Substitutions in a minibinder against a molybdopterin synthase sulfur carrier subunit

The target was the molybdopterin synthase sulfur carrier subunit of Pyrenophora tritici-repentis: MAPGKAPAGHFSILYFAAASTFTGKTSEHLPAPVRARHVFTMLEERYPGIGDKVLSSCAVTVNLEYVDIGEEDAEQQIEEGDEVAIIPPVSSG

The starting design was a minibinder of 89 residues: SPQLRAFLEELERKARLKPKRFAVALRGLVAGRYVIFAVVVKRIGDRYHALAAANIYAPGNRNLGGEAEDVSFEELKRFVAENFRKLEQ

This is the structural model for those sequences.
């Protein structure tokens, strides 16, 4: 089922590859606003172990733009209606 | 295919405008199935590193993807095309 529009006060998050396997979902809605660096904290609280297993090597986009969540873009605000994607590598390389 | 060509043209455009890192995505019908396909790219020196990922919303909830490491821009385009073509199967 394709992801639906987020309700008021929420952003959408999309899970690819191992992120989808770990969470058991392809998408969900999470409370907004939140700073980009805190998205990983929010995910760890909901899915214990996801940090080490998935997030340590993933790429992140916000509204289809690459975001360096742990560095240059850590303070970027994720707003209601935004879409975050969690894209881990499929193979080591 | 016209969808792949458009996707590759957007990849080229993004690479010019955002030479350090960028993403290109498609959401919609590919081969009759709703797909969300994303390619995220990082440039280090004159080389590229990329991840491709897709969720295919059809019975079975398939996903696919791949990784390209330390490739030229031409190799990046081939990587993207290869992964995109899997959506058409």
């Amino acid at each position: 089922m394709a992801p639906g529009k987020a309700p008021a006060g929420h952003f959408s998050i999309l899970y690819f590859a191992a992120a989808s396997t770990f969470t058991g979902k392809t998408s969900e809605h999470l409370p907004a606003p939140v700073r980009a660096r805190h998205v990983f904290t929010m995910l760890e609280e909901r899915y214990p172990g996801i940090g080490d297993k998935v997030l340590s090597s993933c790429a992140v986009t916000v509204n289809l733009e690459y975001v360096d969540i742990g560095e240059e873009d850590a303070e970027q605000q994720i707003e209601e209606g935004d879409e975050v994607a969690i894209i881990p590598p499929v193979s080591s390389g | 295919s016209p969808q792949l060509r458009a996707f590759l043209e957007e990849l080229e455009r993004k690479a010019r405008l955002k030479p350090k890192r960028f993403a290109v995505a498609l959401r919609g019908l590919v081969a009759g199935r709703y797909v969300i396909f994303a390619v995220v790219v990082k440039r280090i020196g004159d080389r590229y590193h990329a991840l491709a990922a897709a969720n295919i919303y059809a019975p079975g909830n398939r996903n696919l993807g791949g990784e390209a490491e330390d490739v030229s821009f031409e190799e990046l385009k081939r990587f993207v095309a290869e992964n995109f073509r899997k959506l058409e199967q």

The binder laid its beta sheet across a largely hydrophobic site, formed by target strand residues L14, F16, A59, Y66 and I87 and loop residues L64 and P89. Around this lay the target's N-terminus and its acidic E65, D68, E72, D73 and E83. All structures and outcomes were computed rather than measured, each effect coming from a comparison of predicted interfaces. Every variant was made from the reference, the best design up to that point, and judged against it.

A54W+E69T left the modelled interface about the same and was not kept. On the binder's third strand, tryptophan 54 only grazed target F16, as alanine had, so the large ring added little contact. Position 69 had no lasting contact with either side chain.

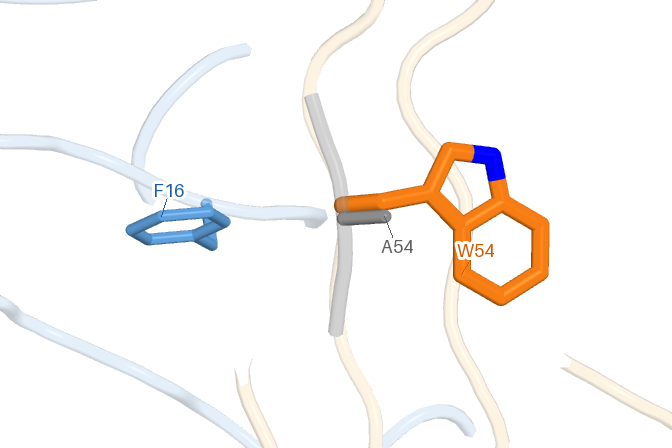
A54W beside target F16, with the old side chain gray, the new one orange and target residues blue. Dashes in these pictures mark polar contacts in a single prediction; the discussion ignores those that don't recur across predictions.

A53Y+N55F underperformed by a wide margin in silico. On the third strand, A53 had rested against target F16, and N55 had hydrogen bonded to the backbone of target Y15. The tyrosine reached further, to target A17 and I87 through V90, but the phenylalanine could not make the backbone bond and met target T26 instead. The binder shifted and lost salt bridges to target E65, D68 and E72. Crowding at 53, the missing bond at 55, or both may have been responsible.

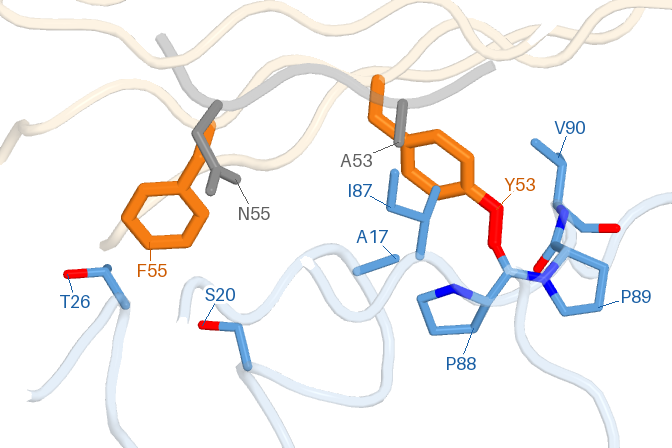
A53Y+N55F with target A17, T26 and I87 through V90.

With F22L+A54F, the modelled interface deteriorated. Before and after, binder position 22 only brushed target Y66, and position 54 only brushed target F16. Binder R21 lost its salt bridge to target D68, but that had also happened in the neutral A54W+E69T variant, so the contacts did not explain the decline.

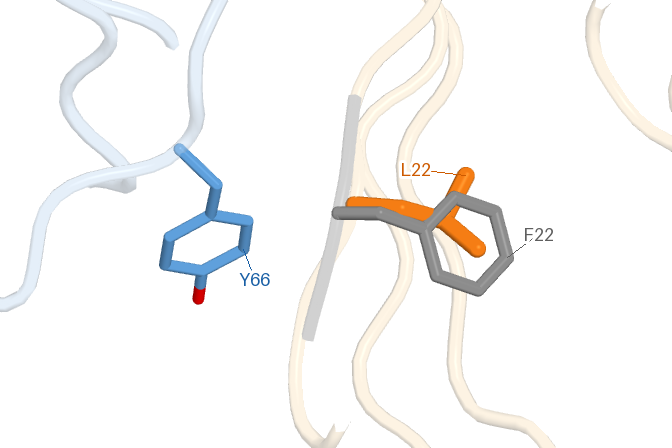
F22L beside target Y66.

Y57E+N63Y also underperformed in silico. The ring of Y57, on the third strand, had lain against target M1, A2, P3 and T26, whereas glutamate held only M1. The new tyrosine on the fourth strand reached target A17 and V90. The loss of a broad aromatic surface at the target's N-terminus plausibly outweighed that gain.

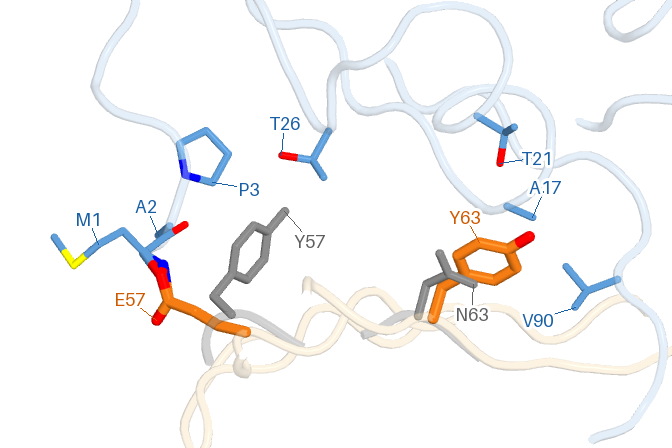
Y57E+N63Y with target M1, A2, P3, A17, T26 and V90.

K20D+L51R slightly improved the modelled interface and became the reference. L51, on the third strand, had touched target I87 and P89. Arginine kept both, added P88, and hydrogen bonded to the target backbone at S57 and I87. Its long aliphatic stem can lie along nonpolar residues while its tip donates bonds to carbonyls. Binder loop position 20 made no stable contact, leaving L51R the likelier contributor, though it was not tested alone.

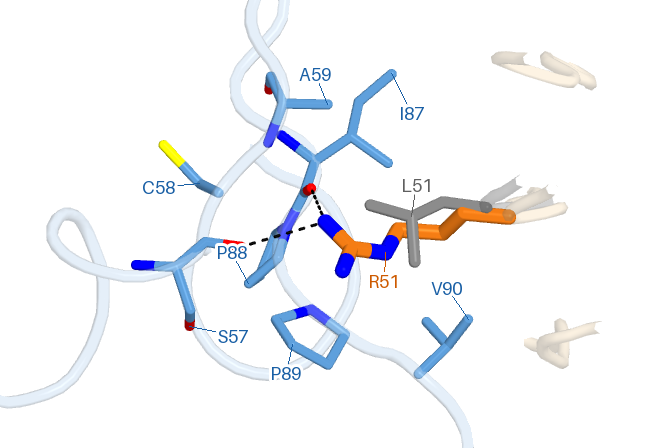
L51R with target S57, I87, P88 and P89.

Y34S+A58G+G65D made no appreciable difference in silico, and the reference stood. Serine on the second strand gave up most of the tyrosine's contact with target A2, while aspartate on the fourth settled against target A17 and V90. Position 58 stayed out of the interface. The changes may have been minor or may have offset each other.

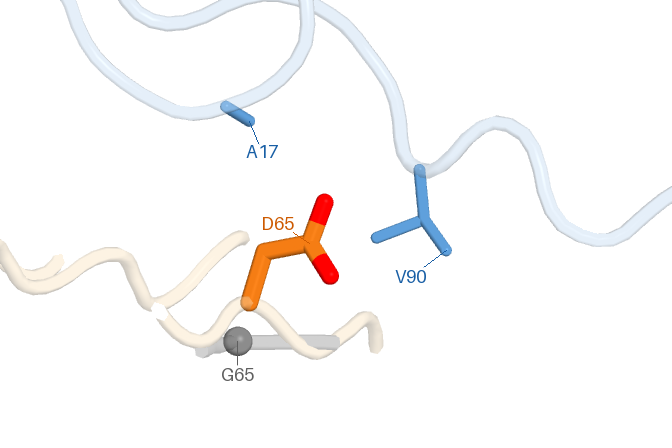
G65D with target A17 and V90.

R51I+G65S performed about as well as the reference in silico and was not adopted. Isoleucine lost the arginine's bonds to the target backbone but still covered target I87, P88 and P89, and serine 65 made only glancing contacts. This suggested that covering that nonpolar stretch mattered more than the hydrogen bonds.

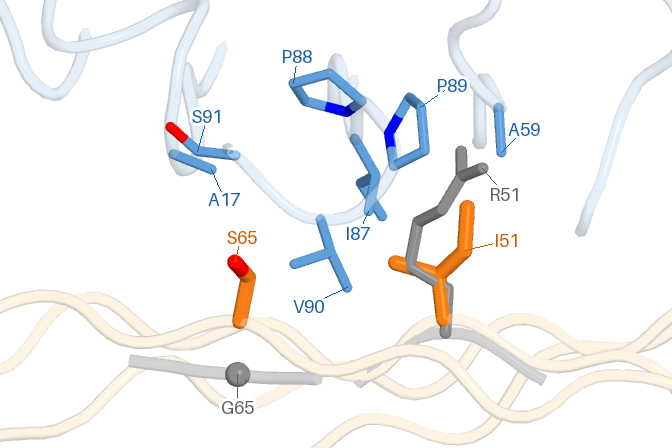
R51I+G65S with target A17 and I87 through S91.

A38M+R85E slightly outperformed the reference in silico, and both substitutions were carried forward. A38, on the second strand, had scarcely reached target I87. Methionine extended to target F16, T61, L64 and I87, and its flexible nonpolar chain probably filled space left open over the middle of the site. Position 85, on the binder's second helix, had no persistent contact before or after.

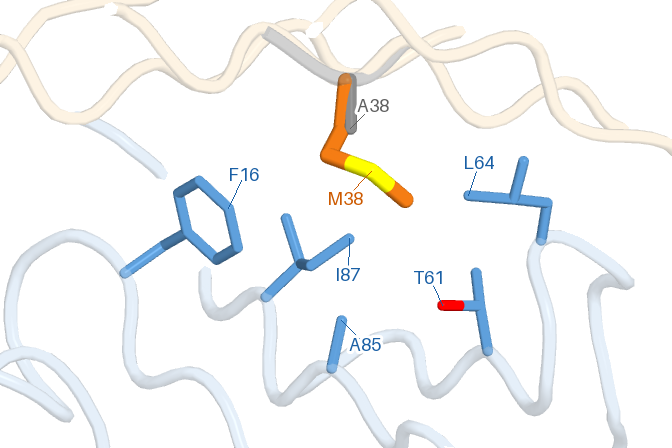
A38M among target F16, T61, L64, A85 and I87.

After Y34T+E67S the modelled interface was essentially unchanged, and the reference was retained. Threonine 34 largely withdrew from target A2. On the fourth strand, position 67 exchanged its contact with target P89 for hydrogen bonds to the backbone of target V90. The aromatic ring at 34 again appeared dispensable.

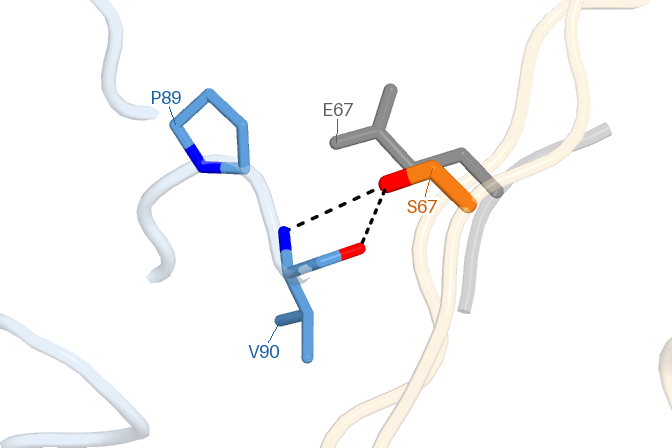
E67S with target P89 and V90.

I36V+E67W caused the modelled interface to deteriorate. I36, on the second strand, had spanned target P3, L14 and F16, but valine, one carbon smaller, reached only F16. Tryptophan 67 engaged target V90 in place of P89. Reduced hydrophobic coverage at 36 was a reasonable explanation, although a cost from the tryptophan could not be excluded.

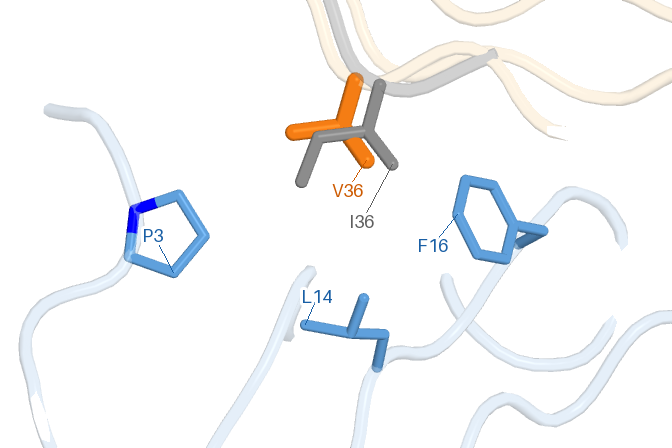
I36V with target P3, L14 and F16.

R21N+A25V underperformed slightly in silico. On the first strand, asparagine preserved the arginine's contact and backbone hydrogen bond with target Y66, but being short and neutral it could not form the salt bridges to target E72 and D73. Valine 25 sat against target L64 as alanine had. The small cost may have come from the lost charge pairing, or from contacts that binder I36 and Y57 lost elsewhere.

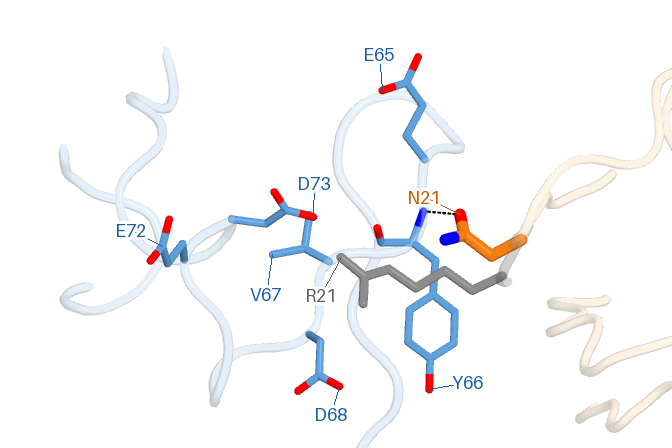
R21N with target Y66, D68, E72 and D73.

The modelled interface deteriorated with M38L+R51L+L64I. Leucine 38 retained target F16 and I87 but fell short of target T61 and L64. Leucine 51 lost target P88 and the backbone hydrogen bonds, while the binder's own residue 64 still only skimmed target V90. Both leucines undid contacts gained earlier, which probably accounted for the result, in unknown shares.

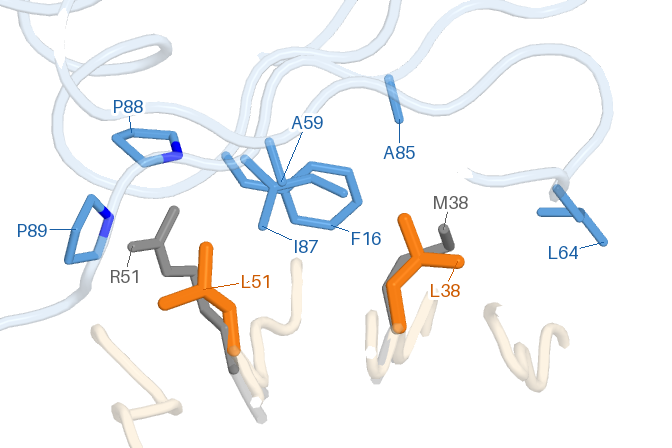
M38L+R51L with target F16, L64, I87, P88 and P89.

V40P+E67S came out level with the reference in silico and was set aside. V40, on the second strand, had contacted target Y66, and proline added target A59 and I87. Serine 67 touched target G93 instead of P89. Proline lacks the backbone NH used in strand pairing, which might have cancelled any benefit of the wider contact.

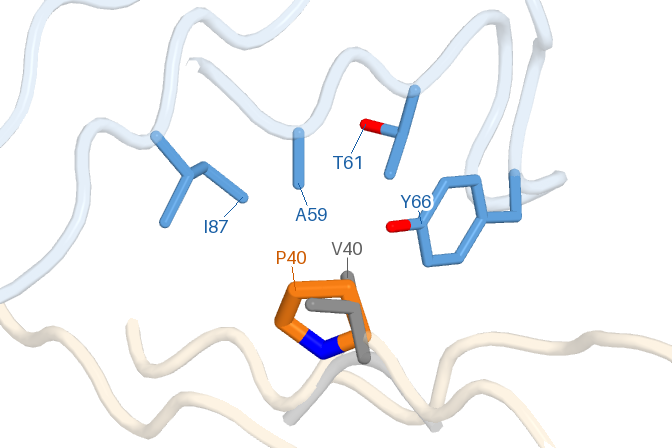
V40P with target A59, T61, Y66 and I87.

Y34P+I36N underperformed in silico. Proline 34 lost target A2, and asparagine 36 kept target F16 while losing P3 and L14, just as valine had. A polar amide is a poor match for this nonpolar patch. Since serine and threonine had been tolerated at 34, position 36 was the stronger suspect, though proline could also have disturbed the strand.

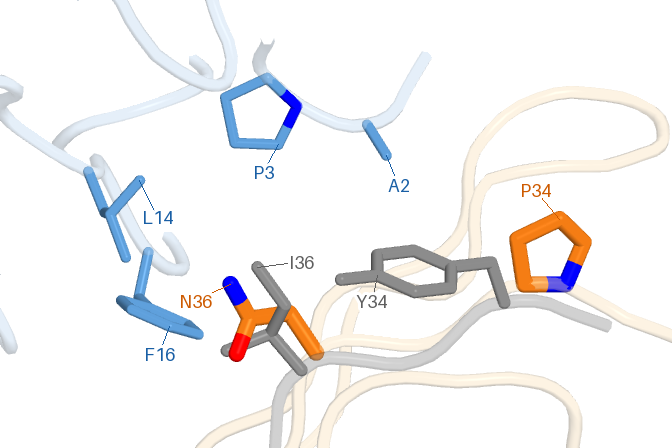
Y34P+I36N with target A2, P3, L14 and F16.

Under A23L+R51V+A53V, the modelled interface deteriorated. A23, on the first strand, had lightly touched target T61, L64 and Y66, and leucine pressed against T61, L64 and E65. Nearby, binder R21 lost its bonds to target Y66, E72 and D73. Valine 51 gave up target S57 and I87 through P89 for V90 alone, and valine 53 added target I87 to F16. The losses at 21 and 51 were both plausible causes.

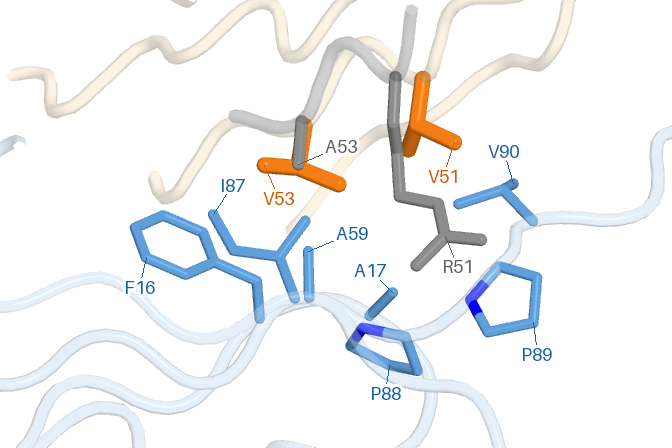
R51V+A53V with target F16 and I87 through V90.

A23L+K42I likewise underperformed in silico. Leucine again met target T61, L64 and E65, and binder R21 lost the same polar bonds. Position 42, on the second strand, remained at the fringe of target Y66. The repeated pattern suggested that bulk at 23 disturbed the fit along this edge, despite making more contact itself.

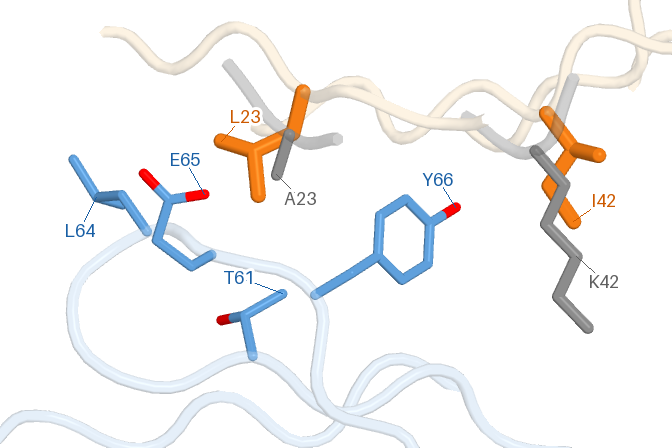
A23L+K42I with target T61, L64, E65 and Y66.

R27Y+D46S+N83Q outperformed the reference in silico and replaced it. R27, on the first strand, had formed a salt bridge with target E83. Tyrosine both hydrogen bonded to that glutamate and lay against it, so its rigid ring may have offered a closer fit while keeping a polar partner for the acid. Binder positions 46 and 83 made no stable contact, which pointed to R27Y without isolating it. Elsewhere, binder N55 gained target T26 and binder E67 bonded to the backbone of target V90, while R21 lost its bonds to target Y66 and E72.

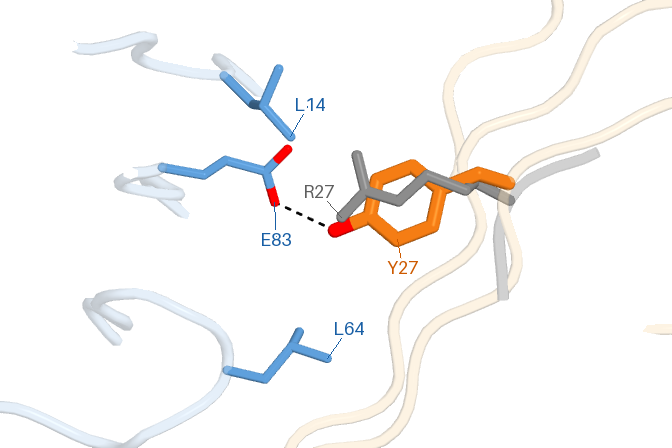
R27Y with target L14, L64 and E83.

R51W+A53V made the modelled interface deteriorate sharply. Tryptophan kept only target P89, losing the arginine's contacts with I87 and P88 and its backbone bonds. Valine 53 again added target I87, but binder A23 and M38 both parted from target L64. The bulkier pair may have propped the sheet away from the site, although their effects could not be separated.

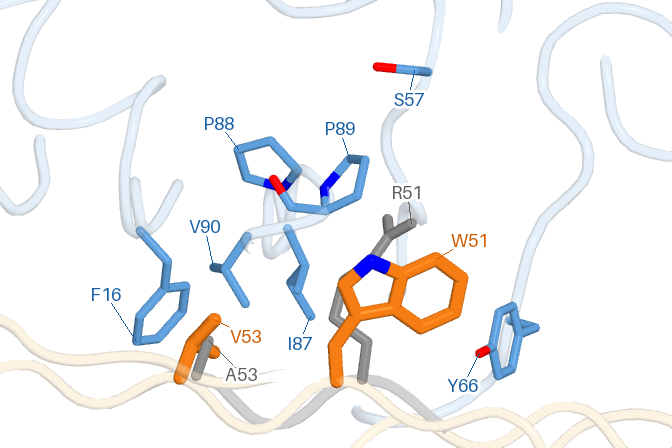
R51W+A53V with target F16, S57, I87, P88 and P89.

A58G+E69P had no clear effect on the modelled interface and was not kept. Neither binder position engaged the target steadily, before or after. The salt bridge from binder R21 to target D73 and the bond from binder E67 to target V90 disappeared without evident cost.

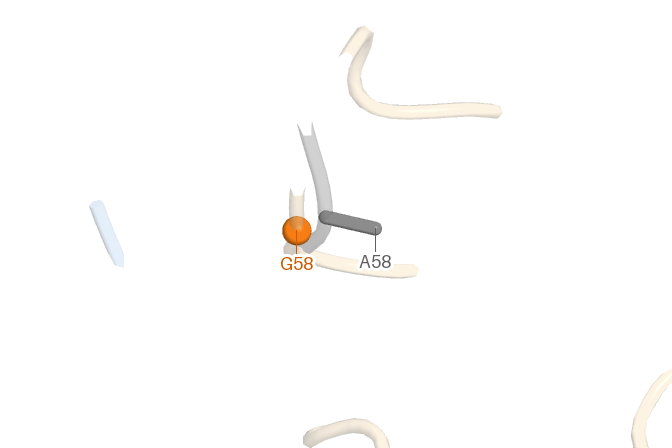
A58G, with no target residue near enough to be drawn.

The best design overall carried K20D+R27Y+A38M+D46S+L51R+N83Q+R85E. It far outperformed the starting design in silico, and its interface was predicted with confidence.

Its sequence was: SPQLRAFLEELERKARLKPDRFAVALYGLVAGRYVIFMVVVKRIGSRYHARAAANIYAPGNRNLGGEAEDVSFEELKRFVAEQFEKLEQ

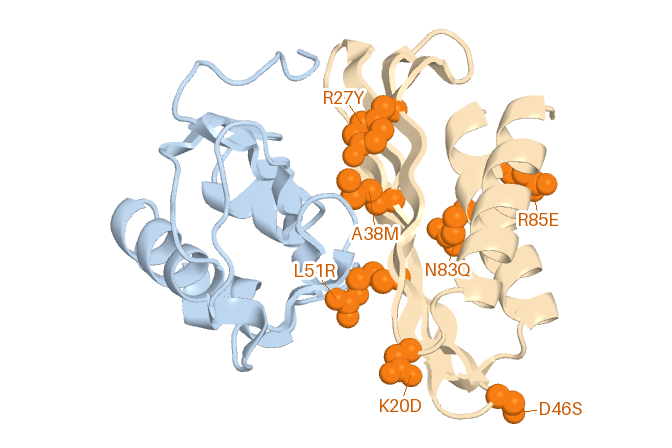
The final complex, with the target pale blue, the binder pale orange and side chains that differ from the start as orange spheres.

Against this target, the predictions favored a sheet that covered the hydrophobic center with side chains of sufficient reach: methionine at binder position 38 for target F16, L64 and I87, and isoleucine at 36 for target P3, L14 and F16. At 51 they favored a residue lying along target I87, P88 and P89, which arginine and isoleucine both did. Around the center, the preferred design had tyrosine 27 against target E83, tyrosine 57 over the target's N-terminus, and asparagine 55 bonded to the backbone of target Y15. Arginine 21 beside target Y66 and the acidic edge seemed a modest advantage, though its individual salt bridges could be lost without penalty.

The predictions disfavored variants that enlarged the alanines at binder positions 23 and 53, shortened 36 or 38, replaced the ring at 57 with glutamate, or put leucine, valine or tryptophan at 51. Positions 58, 65 and 69 tolerated the changes tried, and 34 and 67 accepted small polar residues. Because substitutions always came in combination, each of these preferences remained an inference. On the whole, the predictions favored added contact where the neighboring hydrophobic fit was preserved.